# Fitting a helical minibinder to NifW

This site on NifW, the nitrogenase-stabilizing/protective protein from Cyanobacteriota, poses a mixed chemical problem. A binder has to cover exposed leucines and phenylalanines while also accommodating closely spaced acidic and basic groups. Here a 78-residue minibinder approaches it with two helices and their connecting loop. All structures and binding outcomes below come from computation, not experiment.

Target sequence: MSGTLVEFEQLVDAEQYFEFFQLPYDPHFVNVNRLHILRKFSSFMNAINEAAPDLAESEKLDRYKGALQEAYDTFKVSSPGQEKLFKVFNDPVPGVVKLSQIGIS

Starting binder: PSPEERERLREERRRLMLLLGYTLRDIRYSEEALEWLAKNGGIPKFAREVRKQAEILEELKAMAEKVIRRIREVEAMQ

Predicted complex (target, then binder):
């Protein structure tokens, strides 16, 4: 875990939270669902602070990391294979499948 | 078209239909999130994120139109 609560509280972009906690994420998925993820993440953080208001800084940040992961996973699991489909559609010849793309080079 | 080419086109159509479904759902989620914020007075700290979500919504709508066009093209090749 890197960083401090002061640094954490200055973050404003959804991607910054994942990068702060060094969590892997799908950029397209976060772009599309940023408000849902941030809303759920905020809800989990509020619950942590209400249940354990006196946590040490490092333990608080560790629980926040888990909260972000849970918020992300809640929405991510409902879309199996979407990332692959999106990437295939946006290949250099978008919307057109050529015979060369099926193994004829 | 050959039987192999017809099968490839059918598989592509299936993938495009799945992508369309996900894109339309993402549009609905994005609209729901923005509508929720409008009803609840916004979140000043996240004003930039709200603008990003609105921009992504417009991109998703354009994407859905492109996917629909591609589906029609694939259907015409069969």
């Amino acid at each position: 875990m890197s960083g401090t609560l002061v640094e954490f509280e200055q973050l404003v972009d959804a991607e910054q939270y994942f990068e702060f906690f060094q969590l892997p994420y799908d950029p397209h998925f976060v772009n599309v669902n940023r408000l849902h993820i941030l809303r759920k993440f905020s809800s989990f953080m509020n619950a942590i602070n209400e249940a354990a208001p006196d946590l040490a800084e490092s333990e608080k940040l560790d629980r926040y990391k888990g909260a972000l992961q849970e918020a992300y996973d809640t929405f991510k699991v409902s879309s199996p294979g979407q990332e692959k489909l999106f990437k295939v559609f946006n290949d250099p010849v978008p919307g057109v499948v050529k015979l060369s793309q099926i193994g004829i080079s | 078209p050959s039987p192999e080419e017809r099968e490839r086109l059918r598989e592509e159509r299936r993938r495009l239909m799945l992508l369309l479904g996900y894109t339309l759902r993402d549009i609905r989620y994005s609209e729901e999130a923005l509508e929720w914020l409008a009803k609840n007075g916004g979140i000043p700290k996240f004003a930039r994120e709200v603008r990003k979500q609105a921009e992504i919504l417009e991109e998703l709508k354009a994407m859905a139109e492109k996917v629909i066009r591609r589906i029609r093209e694939v259907e015409a090749m069969q």

Substitutions are always in the binder. Each mutant is compared with the parent sequence, meaning the best design up to that point.

## Helix 1 and the interface edges

The first mutant is Tyr22→Thr/Gln53→Ile. Tyr22 lies against target Ser79, Gln82 and Leu85 and hydrogen-bonds to the Pro80 backbone, while Gln53 bonds to the backbone of target Val32 and Leu35. Predicted affinity decreases sharply, and no reliable binding mode emerges. Lost packing and hydrogen bonds are plausible causes, but neither substitution can be blamed alone.

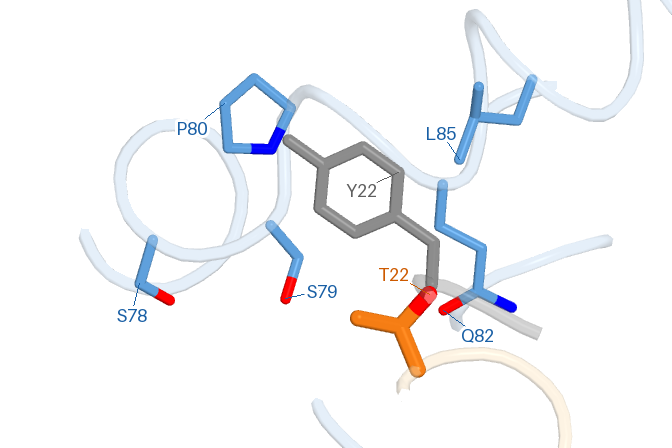
Tyr22→Thr, with the old side chain gray, the new one orange, and target residues including Pro80, Gln82 and Leu85 blue. Each close-up shows one of several predicted models, with close polar atoms joined by dashes; the text follows the consensus of the predictions, so the two can differ.

Leu19→Ile alters a residue resting on target Leu85 and Phe89. This is a poorer predicted binder, with uncertain placement. Both side chains are hydrophobic, so isoleucine's branching near the backbone may fit the patch or the helix less well.

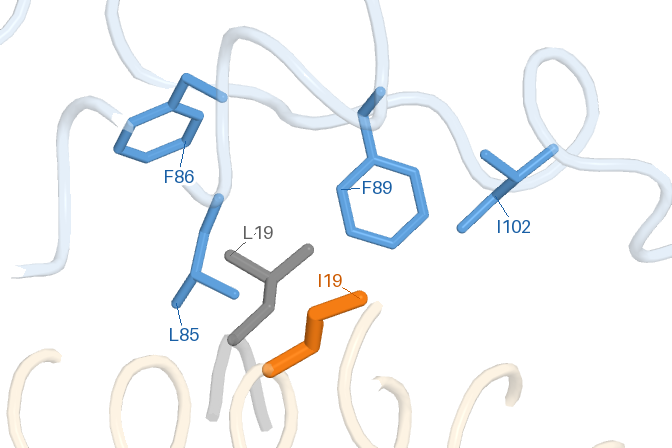
Leu19→Ile near target Leu85, Phe86 and Phe89.

In Ala33→Gly/Arg70→Glu, the alanine originally touches target Leu35 and His36, and the arginine touches target Phe89 and Val96. The ranking is about the same, so the parent sequence stays. The binder shifts, the Gly33 backbone bonds to target His36, and Glu70 has no lasting partner. Neither original side chain appears essential.

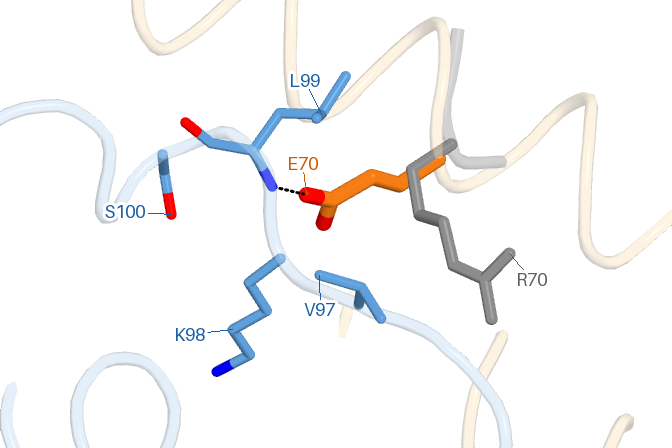
Arg70→Glu near target Val97, Lys98 and Leu99, with the old binder overlaid on the new pose.

Glu12→Arg/Arg70→Glu pairs that same replacement beside target Phe89 with one at a position lacking steady contacts. Predicted affinity is essentially unchanged, and neither is kept. Arg12 finds no partner, while Glu70 leans on target Phe89, suggesting that charge matters little here.

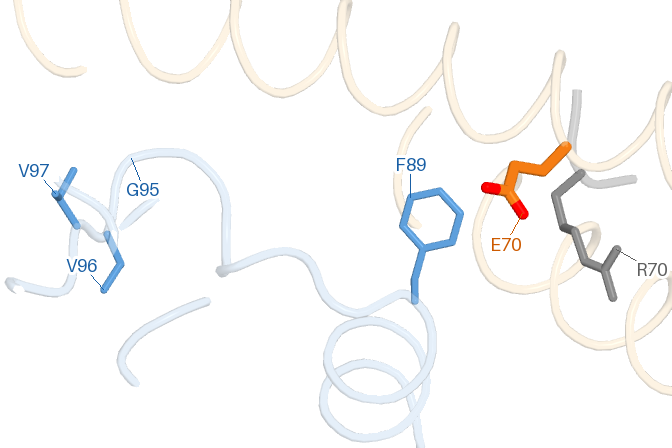
Arg70→Glu beside target Phe89 and Val96.

## Helix 2 and its charged side chains

Glu49→Ile replaces an acid that forms a salt bridge with target Arg34 and bonds to the Ala14 backbone, despite nearby target Asp13 and Glu15. The mutant ranks worse and cannot be placed reliably. Isoleucine can make neither polar interaction, which probably outweighs any relief from repulsion.

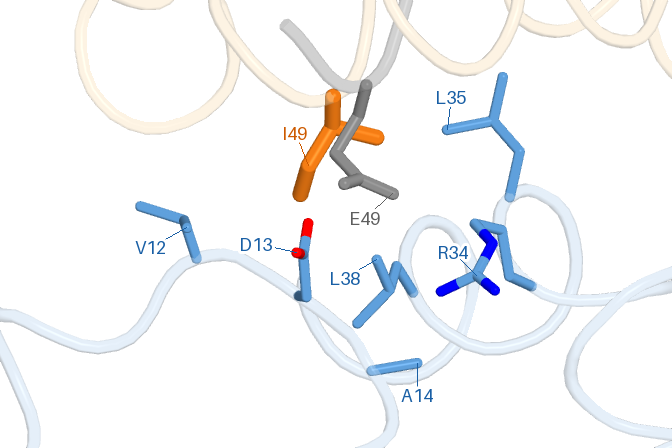
Glu49→Ile among target Asp13, Ala14, Arg34 and Leu38.

Arg70→Phe puts a ring where arginine meets target Phe89 and Val96. It is predicted to impair binding. Without a dependable pose, the contacts cannot explain why glutamate is tolerated here and phenylalanine is not.

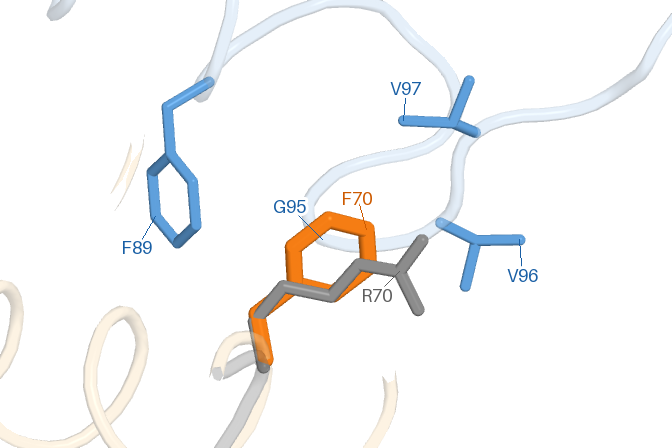
Arg70→Phe overlaid on the earlier pose, near target Phe89 and Val96.

Next comes Glu12→Arg/Leu19→Glu/Glu49→Lys/Lys52→Gln. Glu12 has no steady partner, Leu19 covers target Leu85 and Phe89, and Glu49 and Lys52 pair with target Arg34 and Asp13, respectively. Predicted affinity decreases, and the pose is unresolved. Charge on a hydrophobic patch and disrupted salt bridges could both contribute.

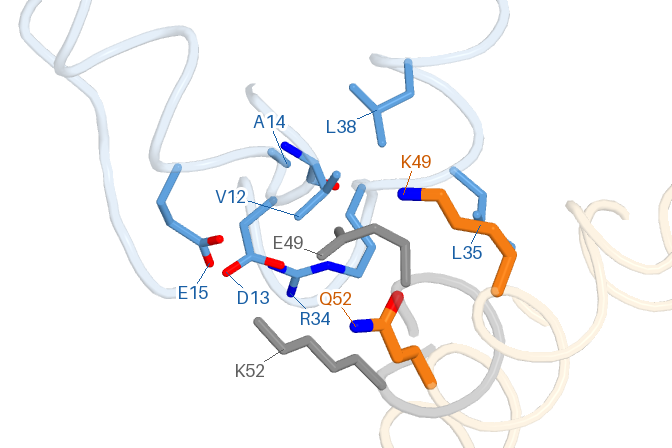
Glu49→Lys/Lys52→Gln overlaid on the earlier pose, near target Asp13, Glu15 and Arg34.

## Target Leu85 and the middle of the site

Arg15→Met changes a side chain lying on target Leu85. Predicted affinity increases, and this becomes the parent sequence. Met15 keeps the contact and Tyr22 gains one with target Pro80, although binder Ile56 and Leu60 leave target Val32. An uncharged, flexible chain probably suits the leucine surface better.

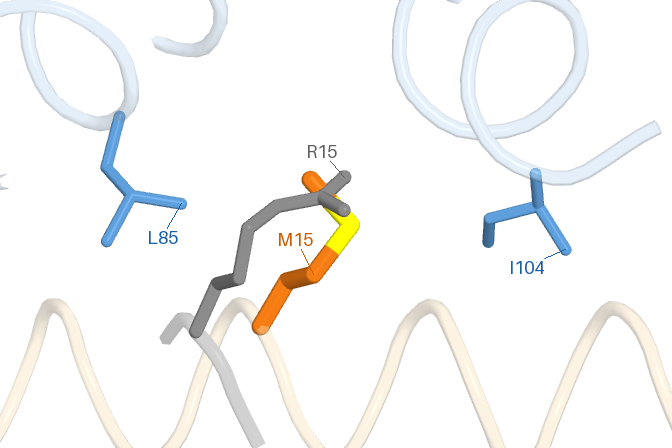
Arg15→Met beside target Leu85 and Ile104.

In Tyr29→Ile/Val50→Gly, the tyrosine only grazes target Val32, Asn33, His36 and Val77, and the valine sits against target Leu35. The mutant is a far better predicted binder, and both substitutions carry forward. Ile29 settles on target Val32, its backbone bonding to target His36, while Gly50 scarcely reaches target Leu35. Binder Arg48 gains a salt bridge with target Asp13. Less bulk may allow closer seating, though the two effects cannot be separated.

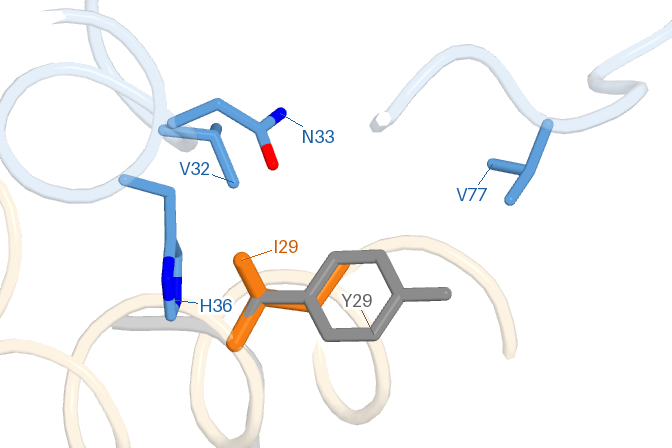
Tyr29→Ile among target Val32, Asn33, His36 and Val77.

Glu49→Asp shortens the acid that engages target Arg34 and Ala14. It ranks level with the parent sequence and is set aside. Asp49 preserves both interactions, and binder Lys52 gains a salt bridge with target Glu15. The carboxylate seems to matter more than its reach.

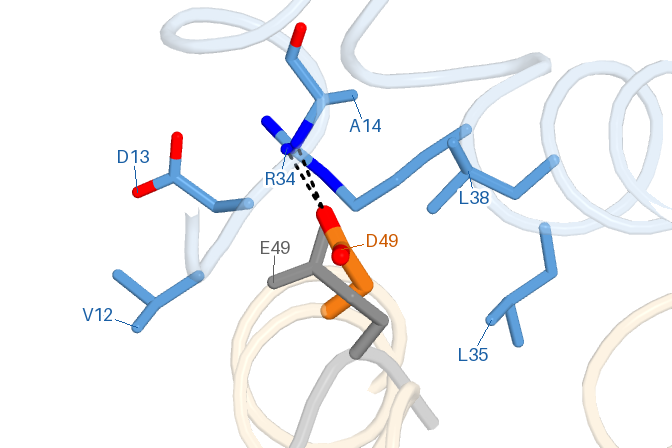
Glu49→Asp near target Asp13, Ala14 and Arg34.

## Around target Phe89 and Gln82

Leu19→Arg/Glu32→Asp replaces a leucine now contacting target Leu85, Phe86 and Phe89, plus a glutamate that skims target His36. The pair is predicted to impair binding. In a shifted pose, Arg19 meets target Val88 and Phe89, Asp32 remains marginal, and binder Met15 and Leu16 lose their packing. This fits a preference for leucine at position 19, although that substitution is not isolated.

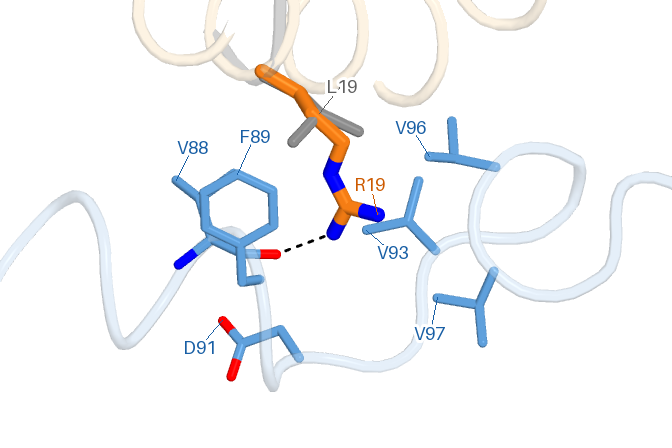
Leu19→Arg near target Val88, Phe89 and Asp91, with the old binder overlaid on the new pose.

Lys66→Arg exchanges basic residues against target Phe89. Predicted affinity holds steady, and the parent sequence stands. Arg66 keeps the packing and adds a hydrogen bond to target Asn90, perhaps worth little in competition with water.

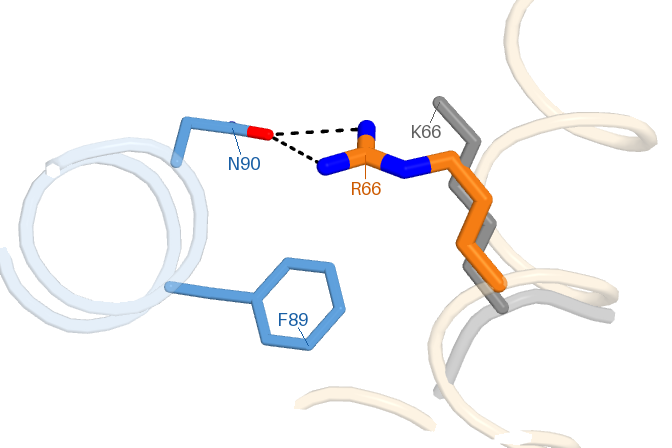
Lys66→Arg beside target Phe89 and Asn90.

In Asp26→Tyr/Val67→Ile, the aspartate bonds to target His28 and Gln82 and touches Val32, while the valine contacts target Phe89. This mutant ranks far worse. Tyr26 spreads across target Val32, Asn33, Gln82, Leu85 and Phe86, keeping the Gln82 bond but losing His28. The binder shifts, Ile67 moves to target Ile102, and binder Met15, Leu16 and Leu19 each lose a hydrophobic contact. The ring may gain its contacts by displacing the helix.

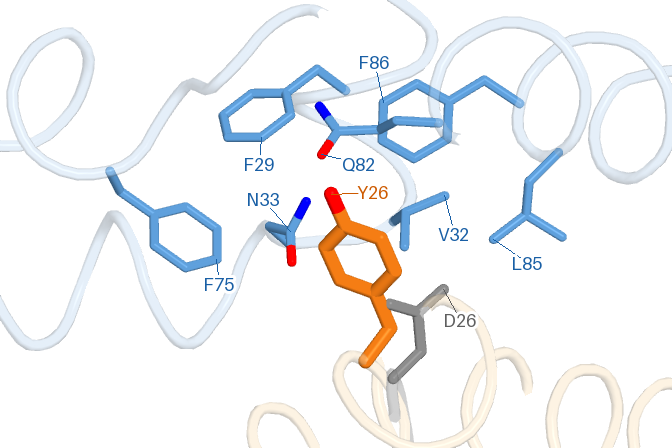
Asp26→Tyr among target Val32, Asn33, Gln82, Leu85 and Phe86.

Val67→Ile alone enlarges the side chain on target Phe89. The ranking hardly moves, so valine stays. Ile67 retains that contact, and Met15 also reaches target Val97. This points to Tyr26 as the main liability in the preceding pair.

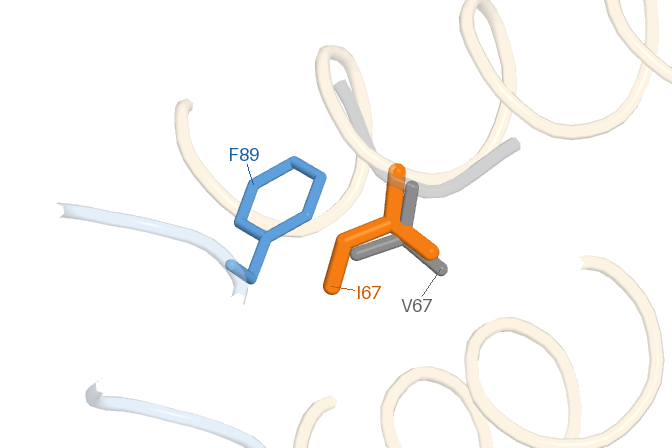
Val67→Ile against target Phe89.

## The connecting loop and its flanks

Ala33→Gly/Phe46→Leu/Glu49→Asp/Lys66→Arg spans several patches. Ala33 touches target Leu35 and His36, Phe46 covers target Leu38, Glu49 pairs with target Arg34, and Lys66 rests on target Phe89. The combination is predicted to improve binding and becomes the parent sequence.

Gly33 makes a backbone bond to target His36, Leu46 and Asp49 keep those partners, and Arg66 adds target Asn90. Binder Leu34 also gains packing on target Leu35. Only Leu46 has not already appeared in a neutral mutant, but small effects may be adding up, so it cannot take sole credit.

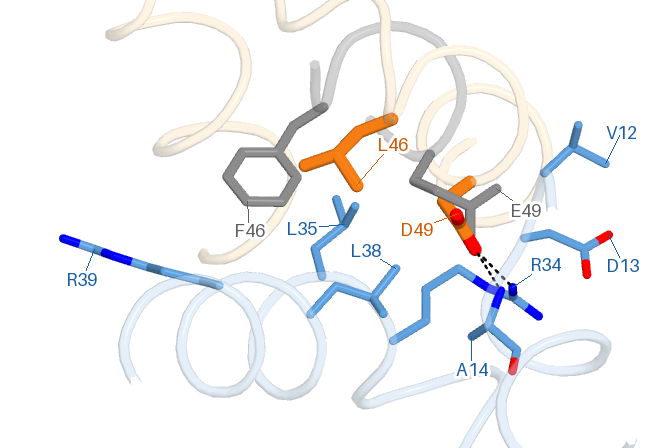
Glu49→Asp/Phe46→Leu near target Asp13, Arg34, Leu35 and Leu38.

Ser30→Ala removes a hydroxyl from a residue that merely brushes target Val32. Predicted binding is much the same, and serine is retained. Ala30 is equally peripheral, suggesting that the hydroxyl contributes little.

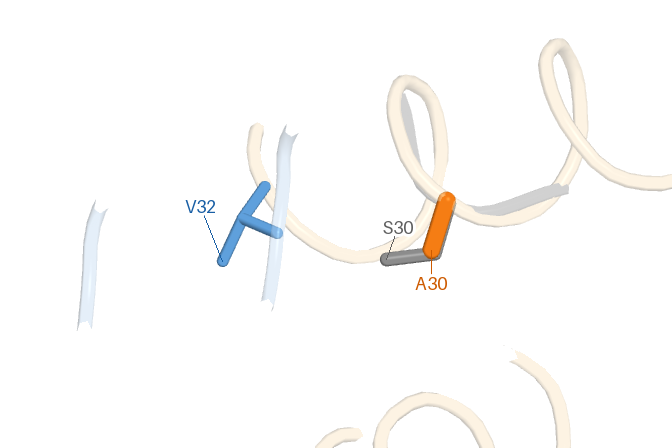
Ser30→Ala beside target Val32.

## The whole interface

The best design carries Arg15→Met/Tyr29→Ile/Ala33→Gly/Phe46→Leu/Glu49→Asp/Val50→Gly/Lys66→Arg. It is a far better predicted binder than the start, with a confidently modelled interface.

Final binder: PSPEERERLREERRMLMLLLGYTLRDIRISEEGLEWLAKNGGIPKLARDGRKQAEILEELKAMAERVIRRIREVEAMQ

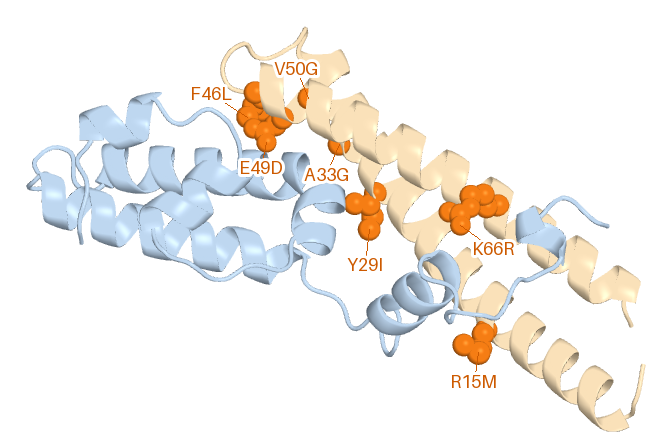
The final complex, with the target pale blue, the binder pale orange, and side chains that differ from the start as orange spheres.

The predictions favor hydrophobic cover over target Leu85, Phe86 and Phe89, particularly from binder Met15 and Leu19. They also favor an acid of either length at position 49, facing target Arg34, with binder Arg48 and Lys52 meeting the neighboring target acids. Evidence from combined substitutions supports keeping the hydrogen-bonding Tyr22, Asp26 and Gln53, pairing Ile29 with Gly50, and taking Gly33, Leu46, Asp49 and Arg66 together.

They disfavor isoleucine and probably charge at position 19, loss of the acid at 49, phenylalanine at 70 and, by inference, a bulky ring at 26. Conservative changes at 30, 66 and 67 make little predicted difference on their own.